# Fitting a nanobody to the surface of PilT

The surface covered here, on the twitching motility protein PilT from Eubacteriales, combines helical segments with short strands and their connecting loops. The binder is a nanobody of 120 residues.

The target sequence, which may represent a single domain, is: MIHVIMGLKGSGKTKKLIDAINGAVAEAHGDVVCIEYGRKLTYDLSYKVRLVDSQEYGISGSEMLKGFLSGLHAGNFDITNVFIDNLYKTIGTDLAAAEDFVAWCAKFAADNKMEITITISEDPAKASDGMKQYL

The starting nanobody is: DVQLVESGGGLVQAGGSLGLSCAASGTISSFNFMGWYRQAPGKQREMVATSATVDTTIYADSAKGRFTISRDNAKNTVYLQMNSLKPEDTAVYYCNYFDLGLSRYAKPYWGQGTQVTVSS

Predicted starting complex, target first:
Amino acid sequence: MIHVIMGLKGSGKTKKLIDAINGAVAEAHGDVVCIEYGRKLTYDLSYKVRLVDSQEYGISGSEMLKGFLSGLHAGNFDITNVFIDNLYKTIGTDLAAAEDFVAWCAKFAADNKMEITITISEDPAKASDGMKQYL
Amino acid sequence: DVQLVESGGGLVQAGGSLGLSCAASGTISSFNFMGWYRQAPGKQREMVATSATVDTTIYADSAKGRFTISRDNAKNTVYLQMNSLKPEDTAVYYCNYFDLGLSRYAKPYWGQGTQVTVSS
């Protein structure tokens, strides 16, 4: 399953993400991975969450991020939950490209029985009908 | 801790080929990414190619079609075959190791770097 949290700065998006991550750790029987841009979430998250800094690792653009997600799954079938914070910082600010990435993730999560949650710093009123189904 | 040893750098003329290798030792997980980044003078370090423990690879656009990453999991070693080299490929190439299996923080480890110089 895939979930999208959209909102501009100050919308409460980060708190919703932190609550969702810590909730998933409490409920999950597998590994929880959070991909963030910069080390911003370290002190707000359960120590059981595996943190990936996309900035430090040099992940940039939709193709690289898709490849990284595919590598995570191929390397560890015990990953049940993936969180991607601040998608625009990693793949750029084009909403249409972000919606295409989300659609890819929806299929990827379904095929691999994962839950993926993505935050996007964008006005949710701009979301297409296709994106709104994940909000 | 993880220690990374790169080799294979050097001087090569444009259009030529060069192979890099990087061996990882120490506390190595069964789930890791190993790969190559490069940094030219005055530029930020950029990803070139990365490979997971299994056959999943990621290439930067600048590397696609010219560079091939491969790995030997038994030796914890990653290789980068660079073909059709161009002067803009001149940089220090760093081996990278990324581990999700052993700690909460998926922290990258870096080698000392190996110089690749492509003459025109």

All structures and binding effects described here are computed rather than measured. Numbering runs sequentially along each chain and follows no antibody scheme. Each trial makes one or more swaps in the nanobody and is compared with the running best, initially the starting design.

## Across the CDR loops

Trial 1 combines p.Phe33Leu in CDR1 with p.Ile58Gly in CDR2. The starting design has no dependable placement on PilT, so neither old residue has known partners. Predicted affinity falls. The variant is also unplaced, and although both swaps remove hydrophobic surface, neither can be singled out.

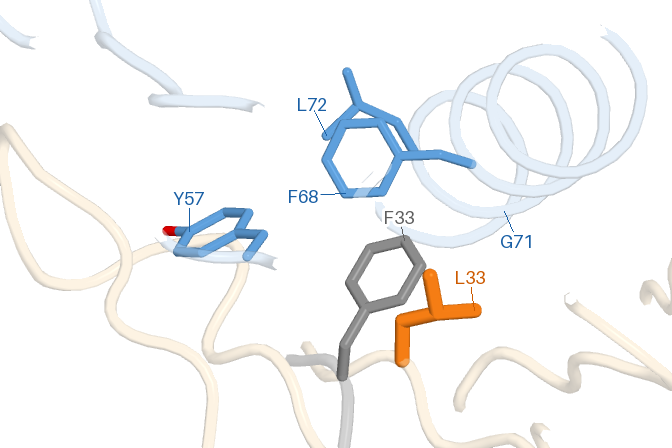
The p.Phe33Leu swap, with the old side chain gray, the new one orange, and PilT Tyr57, Phe68, Gly71 and Leu72 blue. Only one of the repeated predictions is pictured each time, with dashes for its possible hydrogen bonds; only those that persist from model to model count as bonds in the text.

Trial 2 makes p.Phe31Met in CDR1, where the old ring has no established contacts. Predicted affinity is about the same, and the swap is not kept. The flexible methionine only grazes PilT Gly75 and Asn76, apparently too lightly to help.

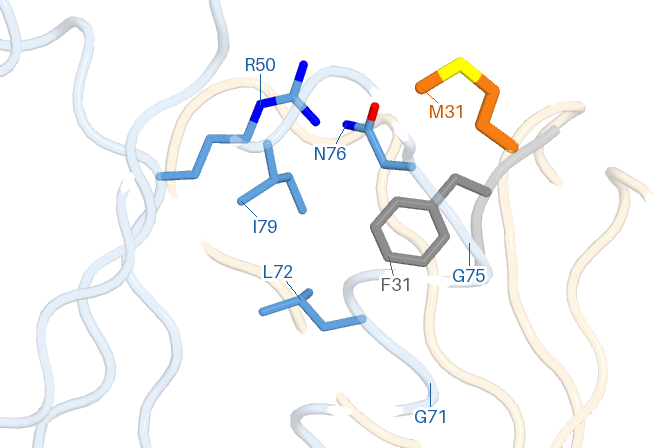
The p.Phe31Met swap near PilT Leu72, Gly75 and Asn76.

Trial 3 pairs p.Phe98His with p.Arg104Leu, both at CDR3 positions whose partners are undefined. The result is expected to be a weaker binder. Its position on PilT remains uncertain, so contacts offer no explanation.

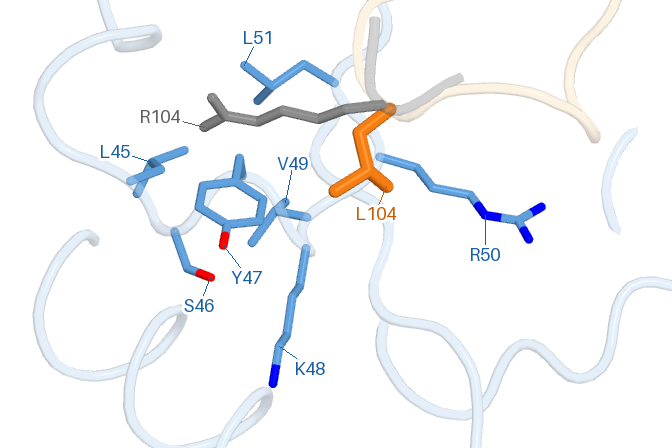
The p.Arg104Leu swap beside PilT residues Leu45 to Leu51.

Trial 4 tries p.Phe98His again, now with p.Thr56Gln in CDR2; neither old residue has a reliable contact. The predicted effect is negative, and no settled pose emerges. The histidine shared with trial 3 suggests, without proving, that a more polar ring suits position 98 poorly.

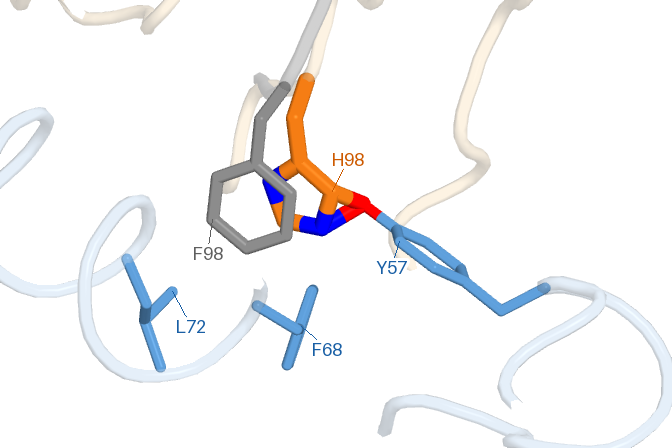
The p.Phe98His swap near PilT Tyr57, Phe68 and Leu72, with the old binder laid onto the new pose.

Trial 5 tests p.Arg104Leu alone, again replacing an arginine with no assigned partners. The predicted effect is neutral, and the starting design remains the running best. The variant still has no clear pose, but the result points to His98 as the likelier liability in trial 3.

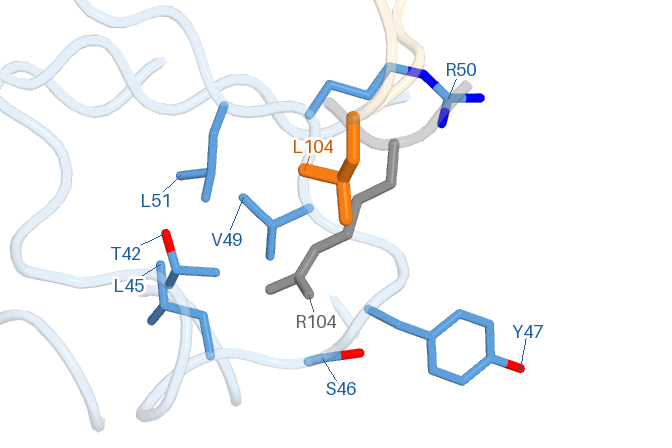
The p.Arg104Leu swap near PilT Thr42, Leu45, Ser46, Tyr47 and Leu51.

## The CDR2 loop

Trial 6 combines p.Ala52Phe and p.Ile58Leu, at positions with no known contacts so far. Predicted affinity rises, and both swaps enter the running best. The nanobody now has a defined pose, with Phe52 resting on PilT Gly67, Phe68 and Gly71, and Leu58 on PilT Met64. Glycines leave a flat patch on a helix, which a ring plausibly covers better than a methyl group, though this trial cannot divide the credit.

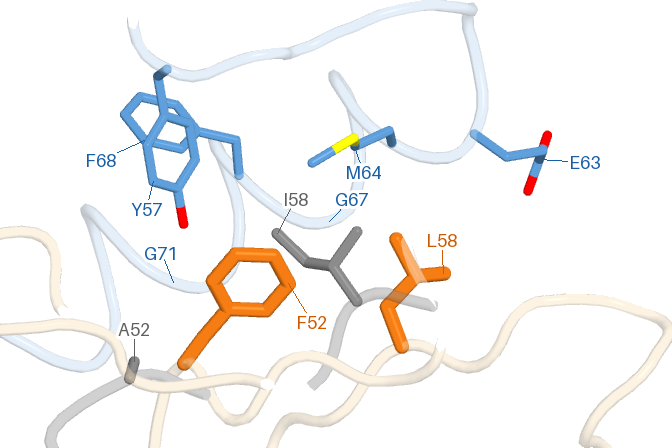
The p.Ala52Phe and p.Ile58Leu swaps beside PilT Met64, Gly67, Phe68 and Gly71.

## Around binder position 104

Trial 7 makes p.Arg104Ser. In the running best, this arginine donates hydrogen bonds to the backbone of PilT Thr42, Leu45 and Ser46, lies against Tyr47 and Leu51, and pairs its own backbone with that of Leu51. The swap is predicted to impair binding severely. The defined pose disappears, probably because serine is too short to reach those backbone groups.

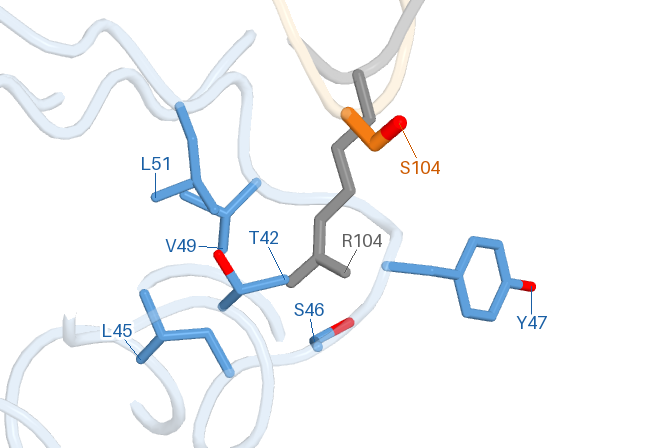
The p.Arg104Ser swap near PilT Thr42, Leu45, Ser46 and Leu51.

Trial 8 replaces the same backbone-binding arginine through p.Arg104His. Predicted affinity falls. Histidine makes no lasting contact, and the binder's neighboring Tyr105 trades PilT Thr42 for Glu56. Being polar seems insufficient without arginine's reach. Leucine may have cost nothing in trial 5 because that design had no settled interface to lose.

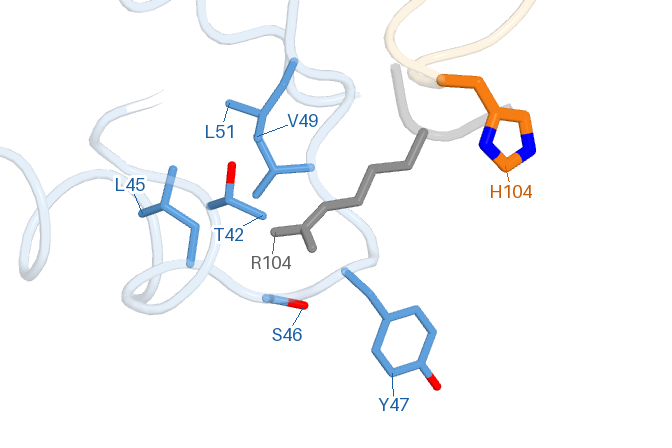
The p.Arg104His swap near PilT Thr42, Leu45, Ser46 and Tyr47.

Trial 9 joins p.Arg104Trp to p.Phe52Leu, altering both that hydrogen-bond network and the ring on PilT Gly67, Phe68 and Gly71. This variant is expected to be a much weaker binder. It can no longer be placed reliably. Tryptophan lacks arginine's spread of donors and leucine lacks a flat face, so either or both could be responsible.

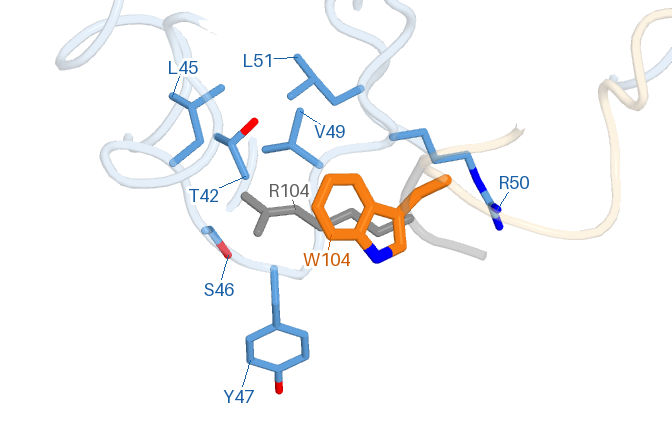
The p.Arg104Trp swap near PilT Thr42, Leu45, Ser46, Tyr47 and Leu51.

## Along CDR3

Trial 10 makes p.Asn96His, where asparagine only brushes PilT Tyr57. The predicted effect is positive, and His96 joins the running best. Its ring packs against Tyr57, plausibly offering more surface than the amide. Elsewhere, binder Thr50 gains a hydrogen bond to that tyrosine and binder Thr56 reaches PilT Ala74, while binder Leu100 leaves PilT Leu72.

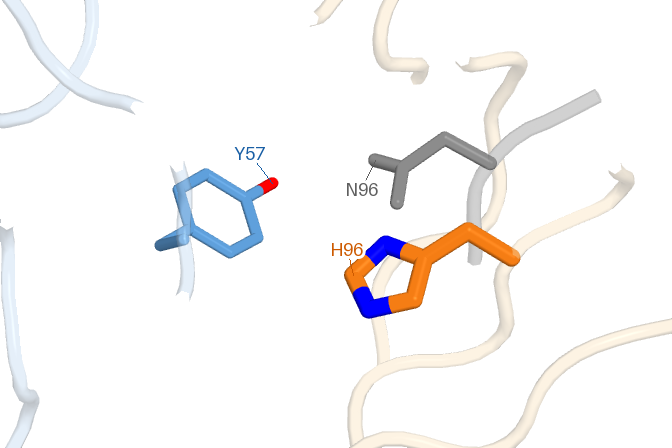
The p.Asn96His swap next to PilT Tyr57.

Trial 11 introduces p.Gly101Asn and p.Ser103Asp, replacing small residues that skim PilT Arg50. Together they are predicted to impair binding. Neither new side chain holds a contact, despite the prospect of an aspartate–arginine salt bridge. The pose shifts: binder Phe33 leaves PilT Phe68 and Leu72 for Met64, binder Phe31 loses PilT Asn76, and framework Tyr37 gains PilT Gly58. Perhaps the turn needs its small residues to keep its shape.

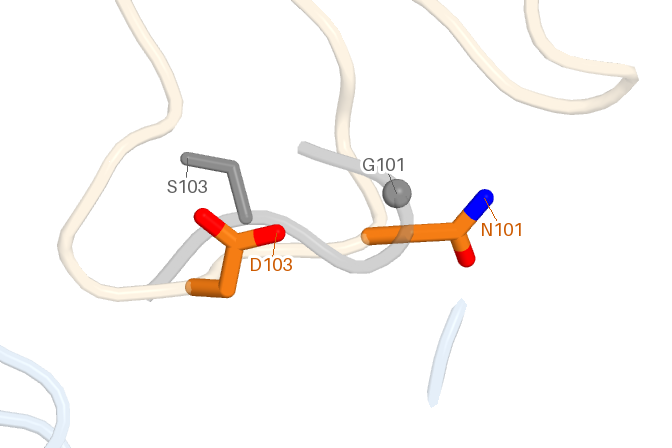
The p.Gly101Asn and p.Ser103Asp swaps, with the old binder laid onto the new pose and no target residue close enough to draw.

Trial 12 combines p.His96Asn with p.Phe98Leu; both old rings lie against PilT Tyr57. Predicted affinity rises sharply, and both swaps are carried forward. Asn96 packs on Tyr57, while Leu98 touches both Tyr57 and PilT Phe68. Binder Phe33, Phe52 and Leu100 gain contacts with PilT Gly71, Gly67 and Leu72, respectively, although the Thr50 and Thr56 gains of trial 10 vanish.

With Asn96 restored, this design differs from that of trial 6 only by Leu98, which therefore accounts for the advance over that design. A branched side chain probably fits between the target's rings better than another ring does.

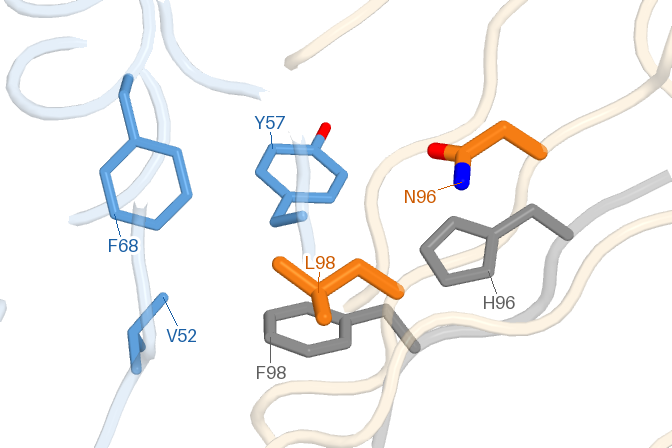
The p.Phe98Leu and p.His96Asn swaps beside PilT Val52, Tyr57 and Phe68.

Trial 13 makes p.Leu98Phe and p.Arg104Lys. The old leucine bridges PilT Tyr57 and Phe68, and the arginine holds the backbone of PilT Thr42, Leu45 and Ser46. The predicted effect is strongly negative. Lysine preserves those hydrogen bonds, whereas Phe98 misses Phe68, and binder Phe33 and Phe52 lose PilT Gly71 and Gly67, respectively. This fits a preference for Leu98, but a cost from lysine cannot be excluded.

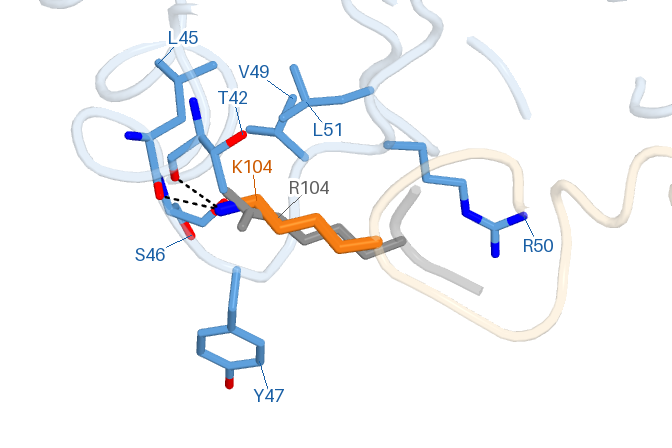
The p.Arg104Lys swap near PilT Thr42, Leu45, Ser46, Tyr47 and Leu51.

## The helix facing CDR1 and CDR2

Trial 14 makes p.Leu58Ile, where leucine touches only PilT Met64. This swap is predicted to improve binding and enters the running best. Isoleucine spreads across PilT Glu63, Met64 and Gly67, and binder Phe52 also reaches Met64. Branching nearer the backbone seems to suit this helix, which suggests that Phe52 drove the gain in trial 6.

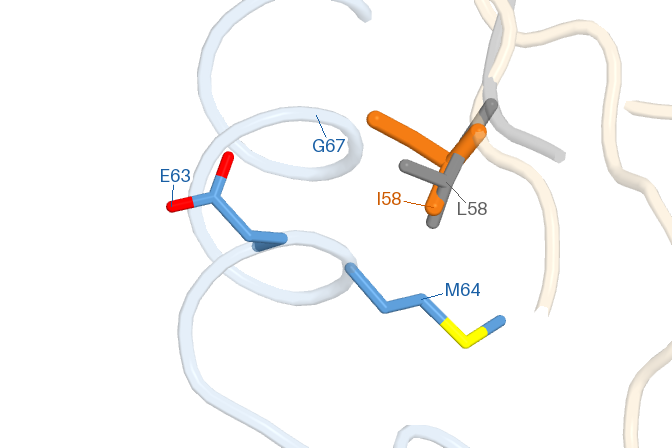
The p.Leu58Ile swap against PilT Glu63, Met64 and Gly67.

Trial 15 makes p.Phe33Trp, replacing a ring seated on PilT Phe68, Gly71 and Leu72. Predicted affinity falls steeply. Tryptophan retains only Phe68. Binder Phe52 moves from PilT Met64 to Gly71, while binder Phe31 and Ile58 lose PilT Asn76 and Glu63, respectively. The larger ring probably disrupts a close fit.

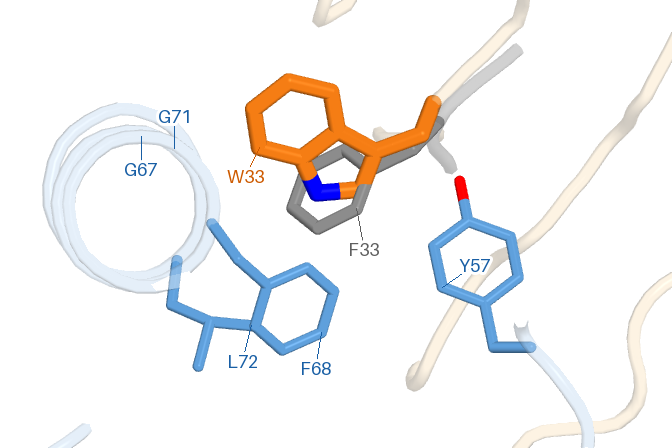
The p.Phe33Trp swap near PilT Phe68, Gly71 and Leu72.

## What the PilT surface asks of a binder

The best design overall comes from trial 14. It differs from the start only by p.Ala52Phe and p.Phe98Leu, yet has a confidently modelled interface and is expected to be a much stronger binder.

Its sequence is: DVQLVESGGGLVQAGGSLGLSCAASGTISSFNFMGWYRQAPGKQREMVATSFTVDTTIYADSAKGRFTISRDNAKNTVYLQMNSLKPEDTAVYYCNYLDLGLSRYAKPYWGQGTQVTVSS

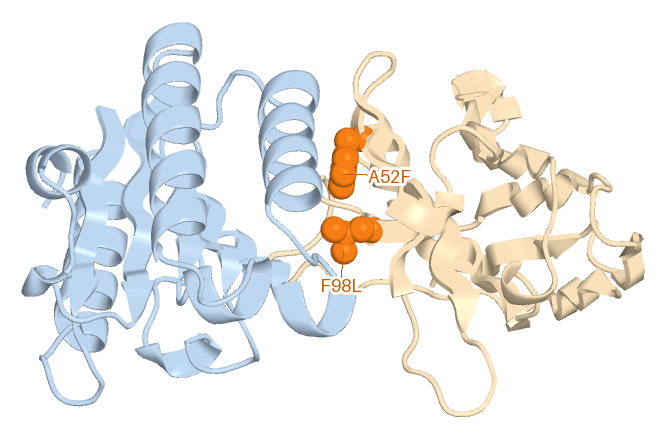
The final complex, with PilT pale blue, the nanobody pale orange, and side chains that differ from the start as orange spheres.

The predictions favor closely fitted hydrophobic cover for the PilT helix from Glu63 to Gly75, supplied by phenylalanines at binder positions 31, 33 and 52 and isoleucine at 58. They favor leucine at binder position 98, between PilT Tyr57 and Phe68. Asparagine serves beside it at 96, where histidine helps in a design that still has Phe98.

At binder position 104, they favor a long, positively charged donor for the backbone of PilT Thr42, Leu45 and Ser46, with arginine the best supported. Nearby, binder Leu100, Arg104 and Ala106 use their own backbones to hydrogen-bond with the PilT strand at Arg50 and Leu51.

The predictions discourage tryptophan at binder position 33, rings at 98, short or aromatic residues at 104, and the Asn101–Asp103 pair. On this surface, matching the shape appears to count for more than adding bulk.